A tryptophan sits on the beta sheet of this RNA-binding protein from Caballeronia choica, offering a broad ring to lean against in a site otherwise rich in acidic side chains. Our binder is a nanobody of 126 residues. Nothing here comes from a binding experiment: every structure and outcome is a prediction.

Target sequence: MADLWMGNVEPGTTDEEIKEFLIKYGFPPFDAIEHIEGDGSRPAVLLTFAGVGPEALRHLQPRVHDMFWKNHKINVQVMKDRSE

Starting nanobody: QVQLQESGGGLVQAGGSLTLSCAVSGLTSSDSGVGWFRQAPGKEREFVAAIRWGSGRTYYTDSVKGRFTISRDNAKNTVFLQMNSLKPEDTAVYYCAAFEPIERLSGGSTRYRAYWGQGTQVTVSS

The two are predicted to dock like this:
């Protein structure tokens, strides 16, 4: 299991749009999504991928990080659920 | 309403340590999260670490793994970010943020509202 943070997503972007975008760039489909509303300028999502580990996401993350998508430069970060 | 106040920022030499604190009030759900973000000059704000309010589950971005630790006190009103082995690239304004659930969506996902502090500057000199 691995988590991915995607920040600076255009407000109103649907779960399906996010899924299709990531699949286009080689990601597996995410299994869960949590929506983080900003103050109207910095929405984000936390994505959970049940069938892969963080290493798989690290190889894919550079394909989309800092890309302009839907008029914003998105911030994509691989996350861990443990500090060690 | 949720209120957040950061403290503990400052100047520190590379290899040094700092502890950031975030006083949190107004959280209403155990499903909430509290965490830290940072923004360096000319860069987008990025996630650093977070903790789930009820479960205590933690999340860390890869670049701080092993160096930063997020925790909360027993009174559950202060969140700490212990930063060790600091590097010049850790220089940024650090923001405390809280995420409160506001809606459970039809697919089982949850929507959160974010609240942000005013930020505290951390500067790591070489």
């Amino acid at each position: 299991m691995a988590d991915l943070w995607m920040g600076n997503v255009e407000p109103g972007t649907t779960d399906e749009e996010i899924k299709e975008f990531l699949i286009k760039y080689g990601f597996p489909p995410f299994d869960a999504i949590e929506h983080i509303e900003g103050d109207g300028s910095r929405p984000a999502v936390l994505l959970t991928f049940a069938g892969v580990g963080p290493e798989a996401l690290r190889h894919l993350q550079p394909r989309v990080h800092d890309m302009f998508w839907k008029n914003h430069k998105i911030n994509v970060q691989v996350m861990k659920d443990r500090s060690e | 309403q949720v209120q957040l106040q950061e403290s503990g920022g400052g100047l520190v030499q590379a290899g040094g340590s700092l502890t950031l604190s975030c006083a949190v009030s107004g959280l209403t759900s155990s499903d909430s999260g509290v965490g830290w973000f940072r923004q360096a000059p000319g860069k987008e704000r990025e996630f650093v670490a977070a903790i789930r309010w009820g479960s205590g589950r933690t999340y860390y971005t890869d670049s701080v793994k092993g160096r930063f630790t997020i925790s909360r006190d027993n009174a559950k009103n202060t969140v700490f970010l212990q930063m060790n082995s600091l590097k010049p690239e850790d220089t940024a304004v650090y923001y405390c943020a809280a995420f409160e659930p506001i809606e459970r969506l039809s697919g089982g996902s949850t929507r959160y509202r974010a609240y942000w502090g005013q930020g505290t500057q951390v500067t790591v000199s070489s």

Residues are numbered sequentially along each chain, without an antibody numbering scheme. The tryptophan is the target's Trp5, and the nanobody's framework covers it with Phe37 and Phe47. From CDR2, Arg52 and Arg57 form salt bridges with target Glu34 and Asp3. CDR3 runs alongside the target strand from Ile33 to Glu37, making backbone hydrogen bonds with it.

Every swap is in the nanobody. Each mutant is built on and compared with the working design, the best so far.

## Mutant 1: Tyr59Arg/Ile102Lys

Tyr59 in CDR2 rests against target Asp3 and Met79, while Ile102 in CDR3 has no lasting contact. The mutant is a better predicted binder and becomes the working design.

Arg59 forms a salt bridge with target Asp3, and Lys102 forms one with Glu37, although nanobody Arg111 gives up its own bridge to that glutamate. Both swaps put positive charge beside an acid, which probably explains the gain, but their shares cannot be separated.

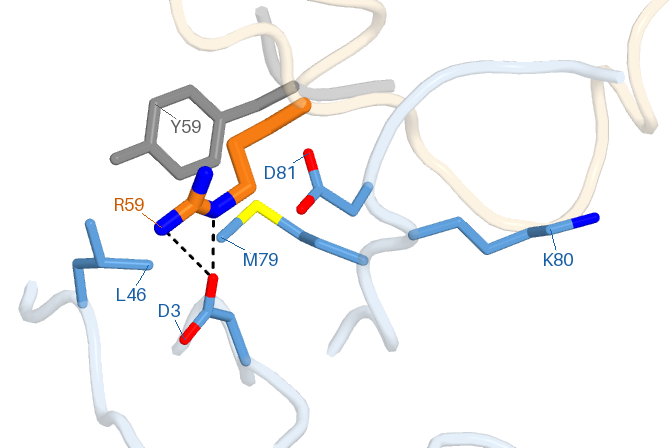
Tyr59Arg near target Asp3, Met79 and Lys80, with the old side chain in gray, the new one in orange and target residues in blue. Only one of the repeated predictions is pictured each time, with dashes for its possible hydrogen bonds; the text counts only contacts that most of the models share.

## Mutant 2: Arg59Tyr/Arg113Tyr

Arg59 pairs with target Asp3, and Arg113 in CDR3 only grazes Glu37. Replacing both is computed to be strongly unfavorable. The model finds no reliable placement for the nanobody, so there are no new contacts to read. Losing positive charge against an acidic surface is a plausible cause.

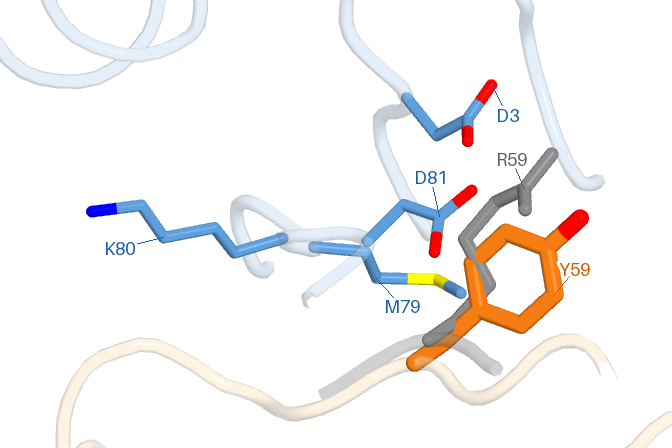
Arg59Tyr with target Asp3, Met79, Lys80 and Asp81.

## Mutant 3: Thr110Gln/Tyr112His

Both positions lie in the paired stretch of CDR3. Thr110 bonds to the backbone of target His35, while Tyr112 bonds to the backbones of His35 and Glu37 and lays its ring against Glu34 and Ile36. This mutant is much less likely to bind, by the model.

The backbone pairing survives, Gln110 extends it to target Ile33, and His112 hydrogen-bonds to Glu34. A few peripheral contacts fade, but the contacts do not account for so large a drop.

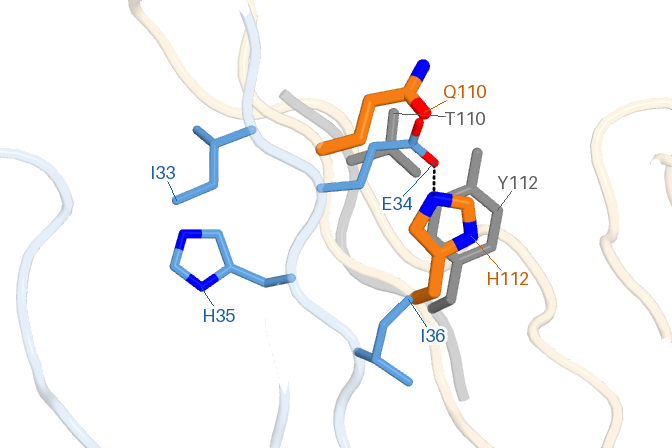
Tyr112His and Thr110Gln beside target Ile33, Glu34, His35 and Ile36.

## Mutant 4: Thr110Asp/Tyr112Phe

The same residues, paired with the target strand at His35 and Glu37, now become an acid and a plain aromatic ring. The result is computed to be about neutral, and the working design stays.

Phe112 keeps the tyrosine's contacts, suggesting that the hydroxyl is dispensable. Asp110 adds a backbone bond to target Ile33 but brings its negative charge close to Glu34, so gains and costs may cancel.

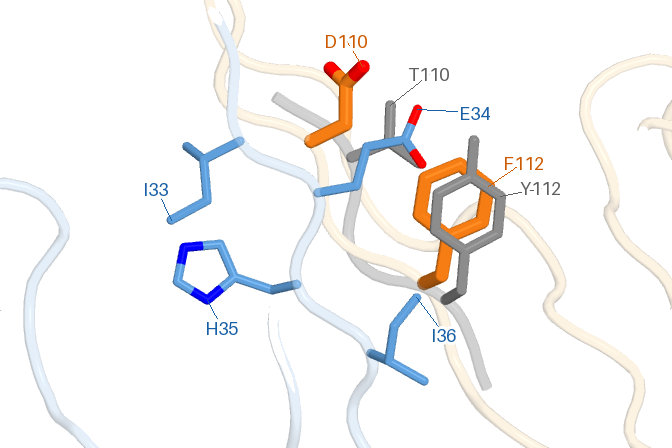
Tyr112Phe and Thr110Asp along the target strand from Ile33 to Ile36.

## Mutant 5: Arg52Leu/Ser109Thr

Arg52 holds a salt bridge with target Glu34, and Ser109 in CDR3 touches Ile33. The swaps are predicted to destabilize the complex severely, and no dependable binding geometry emerges. Leucine cannot replace the charge pair, though the extra methyl group at 109 could also be responsible.

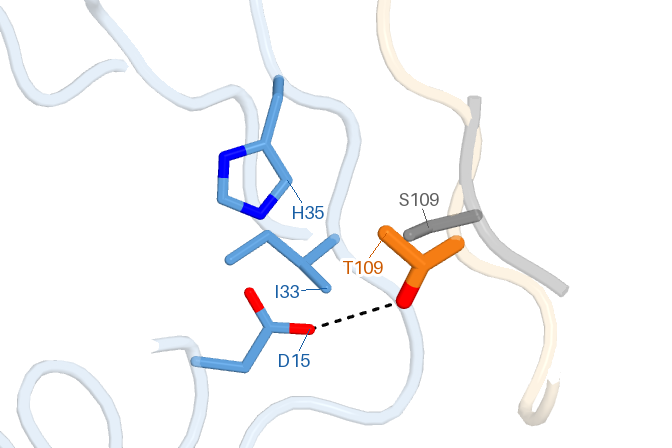
Ser109Thr with target Asp15, Ile33 and His35.

## Mutant 6: Thr110Asn/Ala114Phe

Thr110 pairs with the backbone of target His35, and Ala114, further along CDR3, brushes Ile36 and Glu37. The mutant is a far poorer predicted binder, which the model cannot place with confidence. A large ring at 114 might crowd the end of the paired strand, but no trustworthy structure is available to check this.

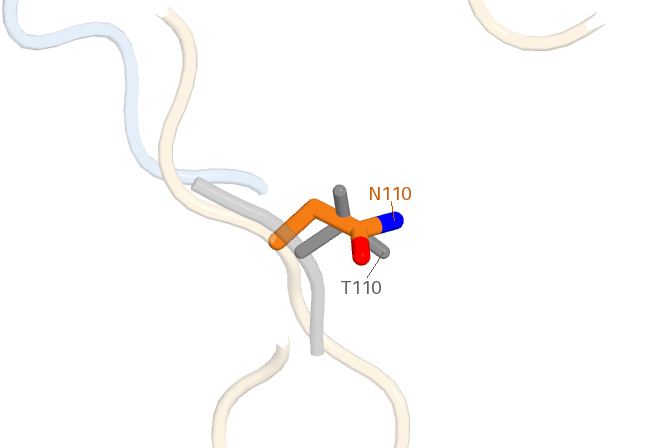
Thr110Asn, with no target residue near enough to be drawn.

## Mutant 7: Arg59Ile/Arg113Tyr

The arginine bridging to target Asp3 becomes isoleucine, and the one skimming Glu37 becomes tyrosine. By the model, binding is much less likely.

Ile59 touches target Asp3 and Met79 without a charge pair, and nanobody Asp62 loses its salt bridge to target Arg58. Tyr113 takes up contacts with Glu34, His35 and Ile36 of the kind Tyr112 makes in the working design. That hints that CDR3 has slipped along the target strand.

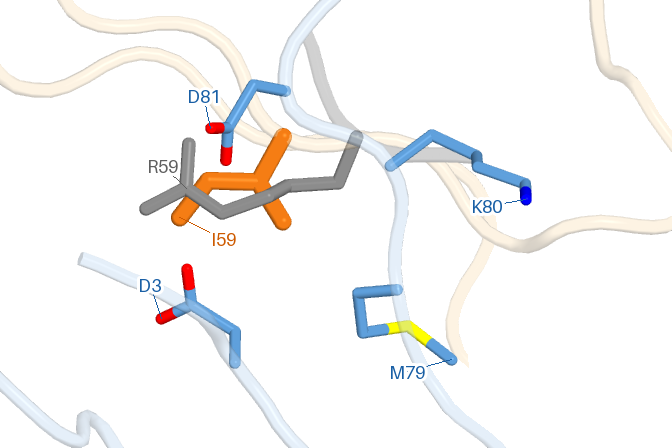
Arg59Ile among target Asp3, Met79, Lys80 and Asp81.

## Mutant 8: Arg59Tyr/Arg111His

Arg59 is the partner of target Asp3, and Arg111 in CDR3 lies across His35 and Glu37. This pair of swaps is computed to be unfavorable.

Tyr59 nestles against target Asp3, Leu46 and Met79, while His111 retains only His35. Nanobody Arg57 also loses a salt bridge it makes to target Asp81 in the working design. New hydrogen bonds appear along CDR3, but they apparently do not repay the lost charge pairing.

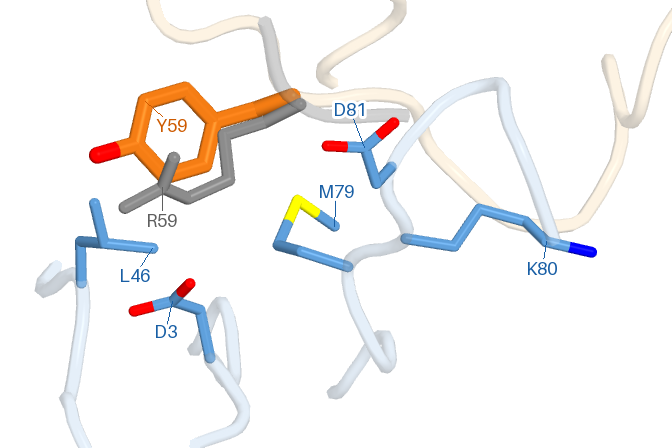
Arg59Tyr with target Asp3, Leu46 and Met79.

## Mutant 9: Arg57Tyr/Arg113Glu

Arg57 bridges target Asp3 and Asp81, whereas Arg113 has only its faint contact with Glu37. A large destabilization of the complex is predicted.

Tyr57 hydrogen-bonds to Asp81 but supplies no charge. Glu113 remains at the fringe of Glu37, and nanobody Lys102 loses its salt bridge there. Removing two positive charges and adding a negative one probably suits this acidic site badly.

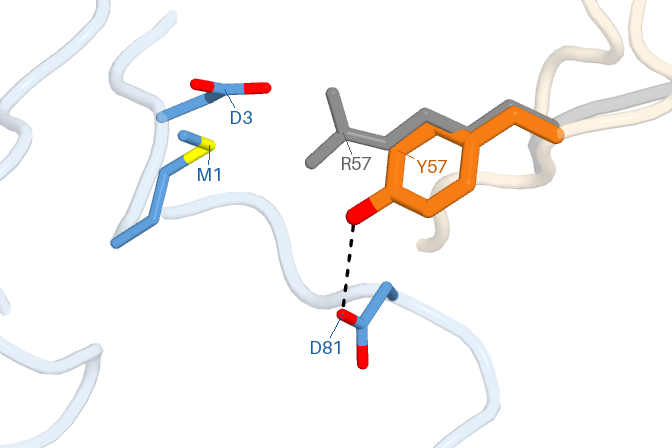
Arg57Tyr near target Met1, Asp3 and Asp81.

## Mutant 10: Tyr112Arg/Arg113Gln

The ring of Tyr112 covers target Glu34 and Ile36, and its neighbor Arg113 hardly reaches Glu37. The mutant is a poorer predicted binder.

Arg112 keeps the backbone pairing and gains a salt bridge to Glu34, while Gln113 bonds to the backbone of target Glu37 and Gly38. An extra salt bridge is thus no guarantee of improvement. The ring may fit this spot better, or the charge at 113 may matter.

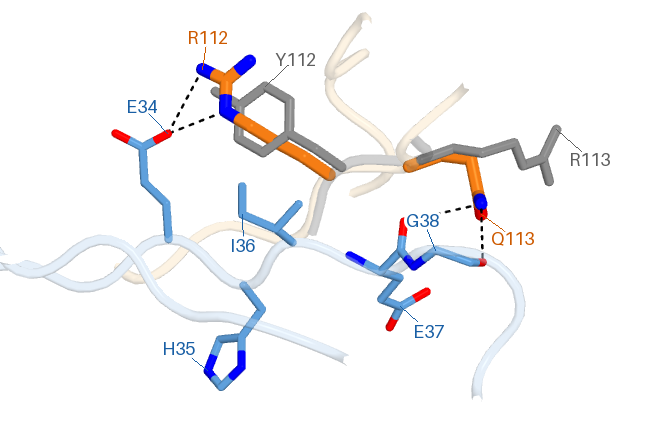
Tyr112Arg and Arg113Gln along target Glu34 to Gly38.

## Mutant 11: Arg57Asn/Arg59Gly

These CDR2 arginines both pair with target Asp3, and Arg57 also reaches Asp81. Swapping them together is computed to be highly unfavorable, leaving the nanobody's position uncertain. Neither replacement can balance the target's acids, and glycine may also loosen the local backbone.

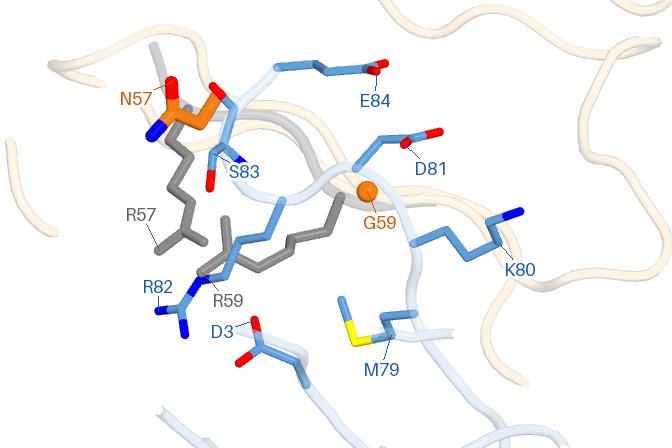
Arg59Gly and Arg57Asn with target Asp3 and the stretch from Met79 to Glu84.

## Mutant 12: Arg111Phe/Tyr112Lys

Arg111 contacts target His35 and Glu37, and Tyr112 contacts Glu34 and Ile36. With the ring and the positive charge trading places, the model rates the mutant far less likely to bind and settles on no clear complex. Neighboring side chains in a strand point opposite ways, so each may now face surroundings that suit the other.

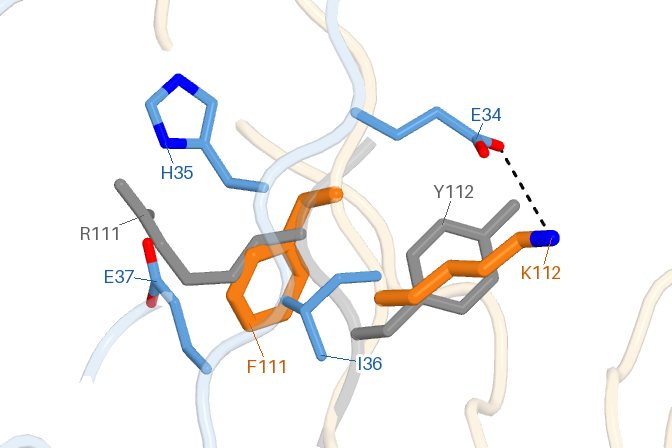
Tyr112Lys and Arg111Phe beside target Glu34, His35, Ile36 and Glu37.

## Mutant 13: Gly108Ile/Thr110Ala

Gly108 in CDR3 makes no consistent contact, and Thr110 bonds through its backbone to target His35. These swaps are predicted to stabilize the complex, and both enter the working design.

Ile108 leans on target Asp31, and both new residues make backbone bonds to Ile33. Nanobody Ser109 now hydrogen-bonds to target Asp15, Arg111 regains its salt bridge to Glu37, and framework Arg45 bonds to target Asn75. Replacing a flexible glycine with a strand-favoring residue may steady the longer pairing, though the alanine could contribute too.

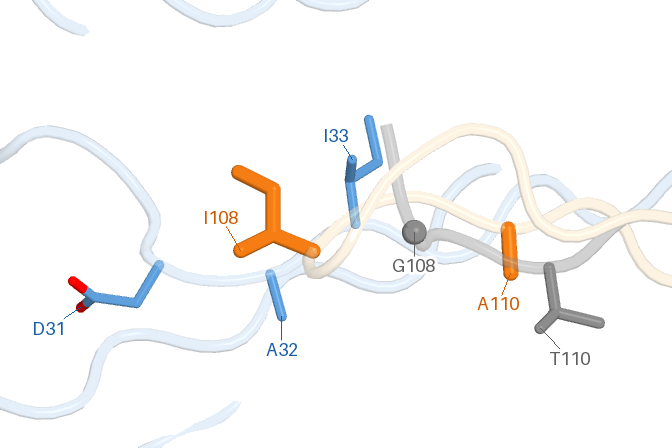
Thr110Ala and Gly108Ile with target Asp31, Ala32 and Ile33.

## Mutant 14: Arg57His/Ser109Arg

Arg57 pairs with target Asp3 and Asp81, and Ser109 has its hydrogen bond to Asp15. The outcome is a much poorer predicted binder.

His57 loses touch with the target. Arg109 forms salt bridges with target Asp15 and Glu16, but neighboring Ile108 moves from Asp31 to Ala32. The new charge pairs seem unable to offset the loss in CDR2, and the bulkier residue may itself displace CDR3.

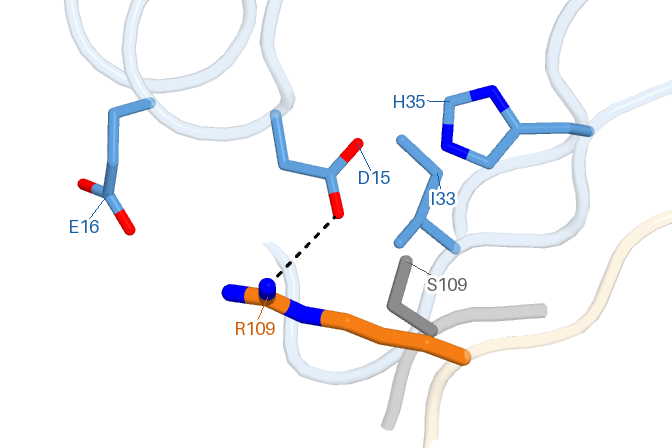
Ser109Arg with target Asp15, Glu16, Ile33 and His35.

## Mutant 15: Arg111His/Tyr112Ser

Arg111 makes a salt bridge with target Glu37, and Tyr112 lies over Glu34 and Ile36. The change is computed to be unfavorable.

His111 offers Glu37 only a hydrogen bond. Ser112 preserves the backbone pairing and bonds to Glu34, but no longer reaches Ile36. Weaker charge pairing and a less covered hydrophobic side chain are both likely costs.

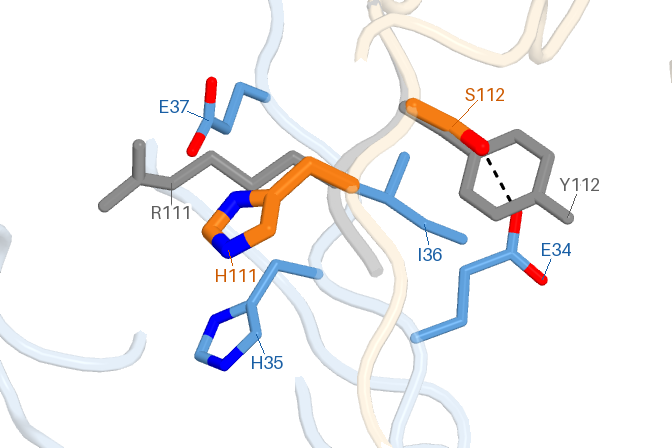
Tyr112Ser and Arg111His against target Glu34 to Glu37.

## Mutant 16: Arg57Lys/Ser109Arg

Here the arginine spanning target Asp3 and Asp81 becomes lysine, and the serine bonded to Asp15 becomes arginine. The complex is predicted to be greatly destabilized.

Lys57 keeps the charge yet only skims Asp81, while Arg109 bridges to Asp15 and Ile108 again leaves Asp31. Arginine's longer reach and forked tip may matter at 57. However, this mutant shares Ser109Arg with mutant 14, so that swap could underlie both results.

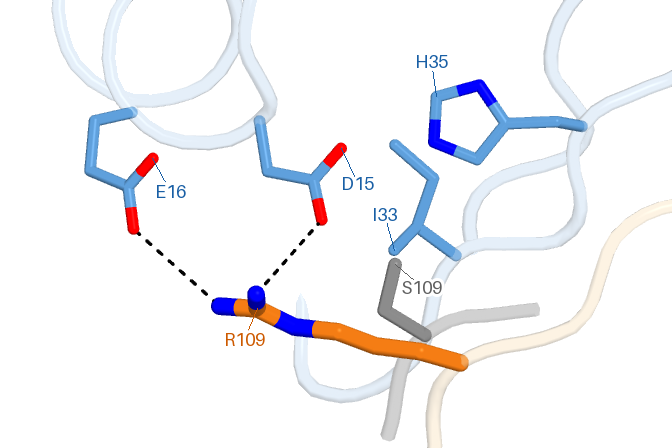
Ser109Arg near target Asp15, Glu16 and Ile33.

## Mutant 17: Leu105Asn/Ser109Asn

Leu105 in CDR3 makes glancing contact with target His35, and Ser109 bonds to Asp15. The model makes this mutant much less likely to bind.

Asn105 has no stable contact, Asn109 loses the hydrogen bond to Asp15, and Ile108 comes away from target Asp31. Every replacement of Ser109 so far is larger and belongs to a poorer predicted binder. That suggests limited room, although a second swap is always present.

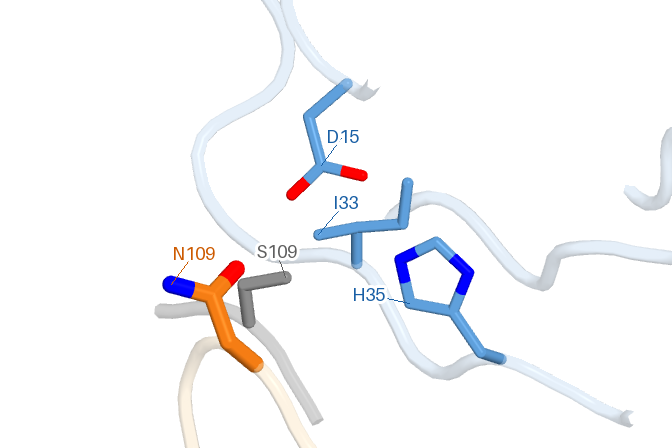
Ser109Asn with target Asp15, Ile33 and His35.

## Mutant 18: Ile108Ala/Tyr112Trp

Ile108 rests on target Asp31 and pairs with the backbone of Ile33, while Tyr112 covers Glu34 and Ile36. Shrinking one and enlarging the other is computed to be very unfavorable.

Ala108 keeps its backbone bond but touches Ala32 instead of Asp31. Trp112 keeps the tyrosine's contacts and adds a hydrogen bond to Glu34. These modest shifts leave the size of the loss unexplained.

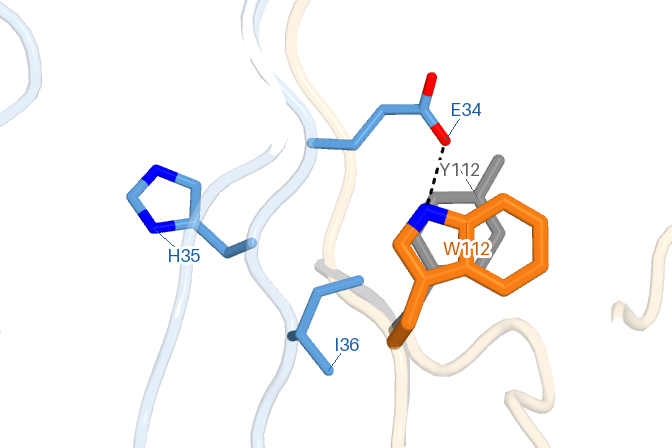
Tyr112Trp beside target Glu34, His35 and Ile36.

## Mutant 19: Gly107Ala/Tyr112Phe

Gly107 in CDR3 has no regular contact with the target, and Tyr112 sits against Glu34 and Ile36. The mutant is a better predicted binder, and both swaps are kept.

Ala107 stays clear of the target and Phe112 reproduces the tyrosine's contacts, so no new interaction explains the gain. Alanine may stiffen the loop. Phenylalanine, also tolerated in mutant 4, may fit without needing to satisfy a hydroxyl.

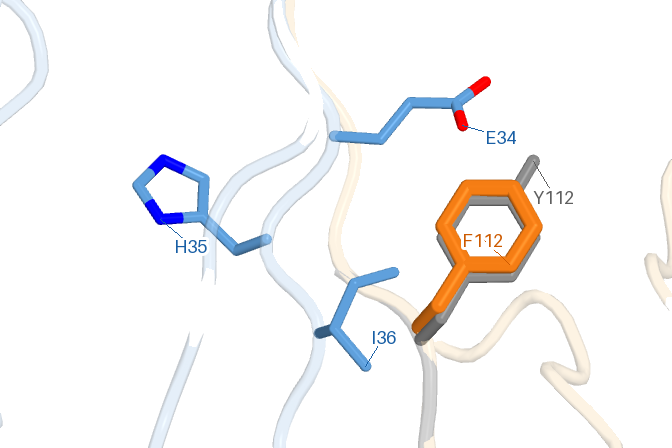
Tyr112Phe with target Glu34, His35 and Ile36.

## What the predictions favor

The best design overall is mutant 19, which carries Tyr59Arg/Ile102Lys/Gly107Ala/Gly108Ile/Thr110Ala/Tyr112Phe. It is a far better predicted binder than the starting nanobody, and its interface is modelled with confidence.

Final nanobody: QVQLQESGGGLVQAGGSLTLSCAVSGLTSSDSGVGWFRQAPGKEREFVAAIRWGSGRTRYTDSVKGRFTISRDNAKNTVFLQMNSLKPEDTAVYYCAAFEPKERLSAISARFRAYWGQGTQVTVSS

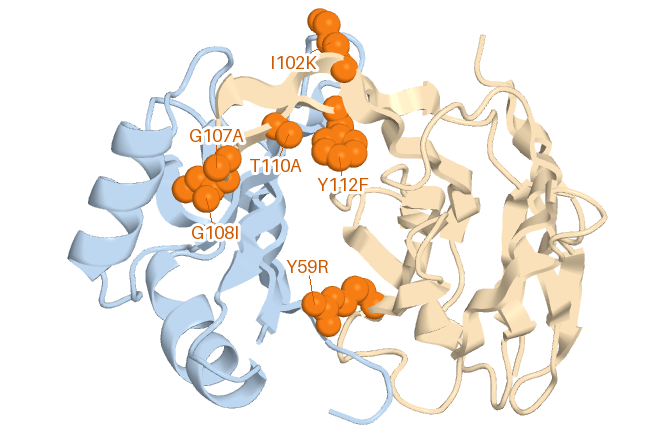
The whole final complex, with the target in pale blue, the nanobody in pale orange and side chains that differ from the start as orange spheres.

The predictions favor positive charge aimed at the target's acids: Arg59 at Asp3, Arg52 at Glu34, and Lys102 and Arg111 at Glu37. Arg57 and Arg113 also look worth keeping. Neither has a steady contact in the final model, but every mutant replacing either is a poorer predicted binder.

CDR3 is favored as a strand paired with target Ile33, His35 and Glu37. The preferred side chains are alanine at 107, isoleucine at 108 against Asp31, a small serine at 109 for Asp15, alanine at 110, and a phenylalanine ring at 112 over Glu34 and Ile36. The framework supplies the rest, with Phe37 on target Trp5, Phe47 on Met79, Tyr60 along Lys80 and Arg82, and Asp62 paired with Arg58. These framework positions are never varied, so their ideal side chains remain unknown.

Since all swaps come in pairs, advice on any one position is an inference. Still, the predictions argue against stripping out the arginines, enlarging residue 109 or 114, putting an amide at 110, or giving 112 anything other than phenylalanine or tyrosine. They also disfavor adding a salt bridge at the expense of contacts that already fit.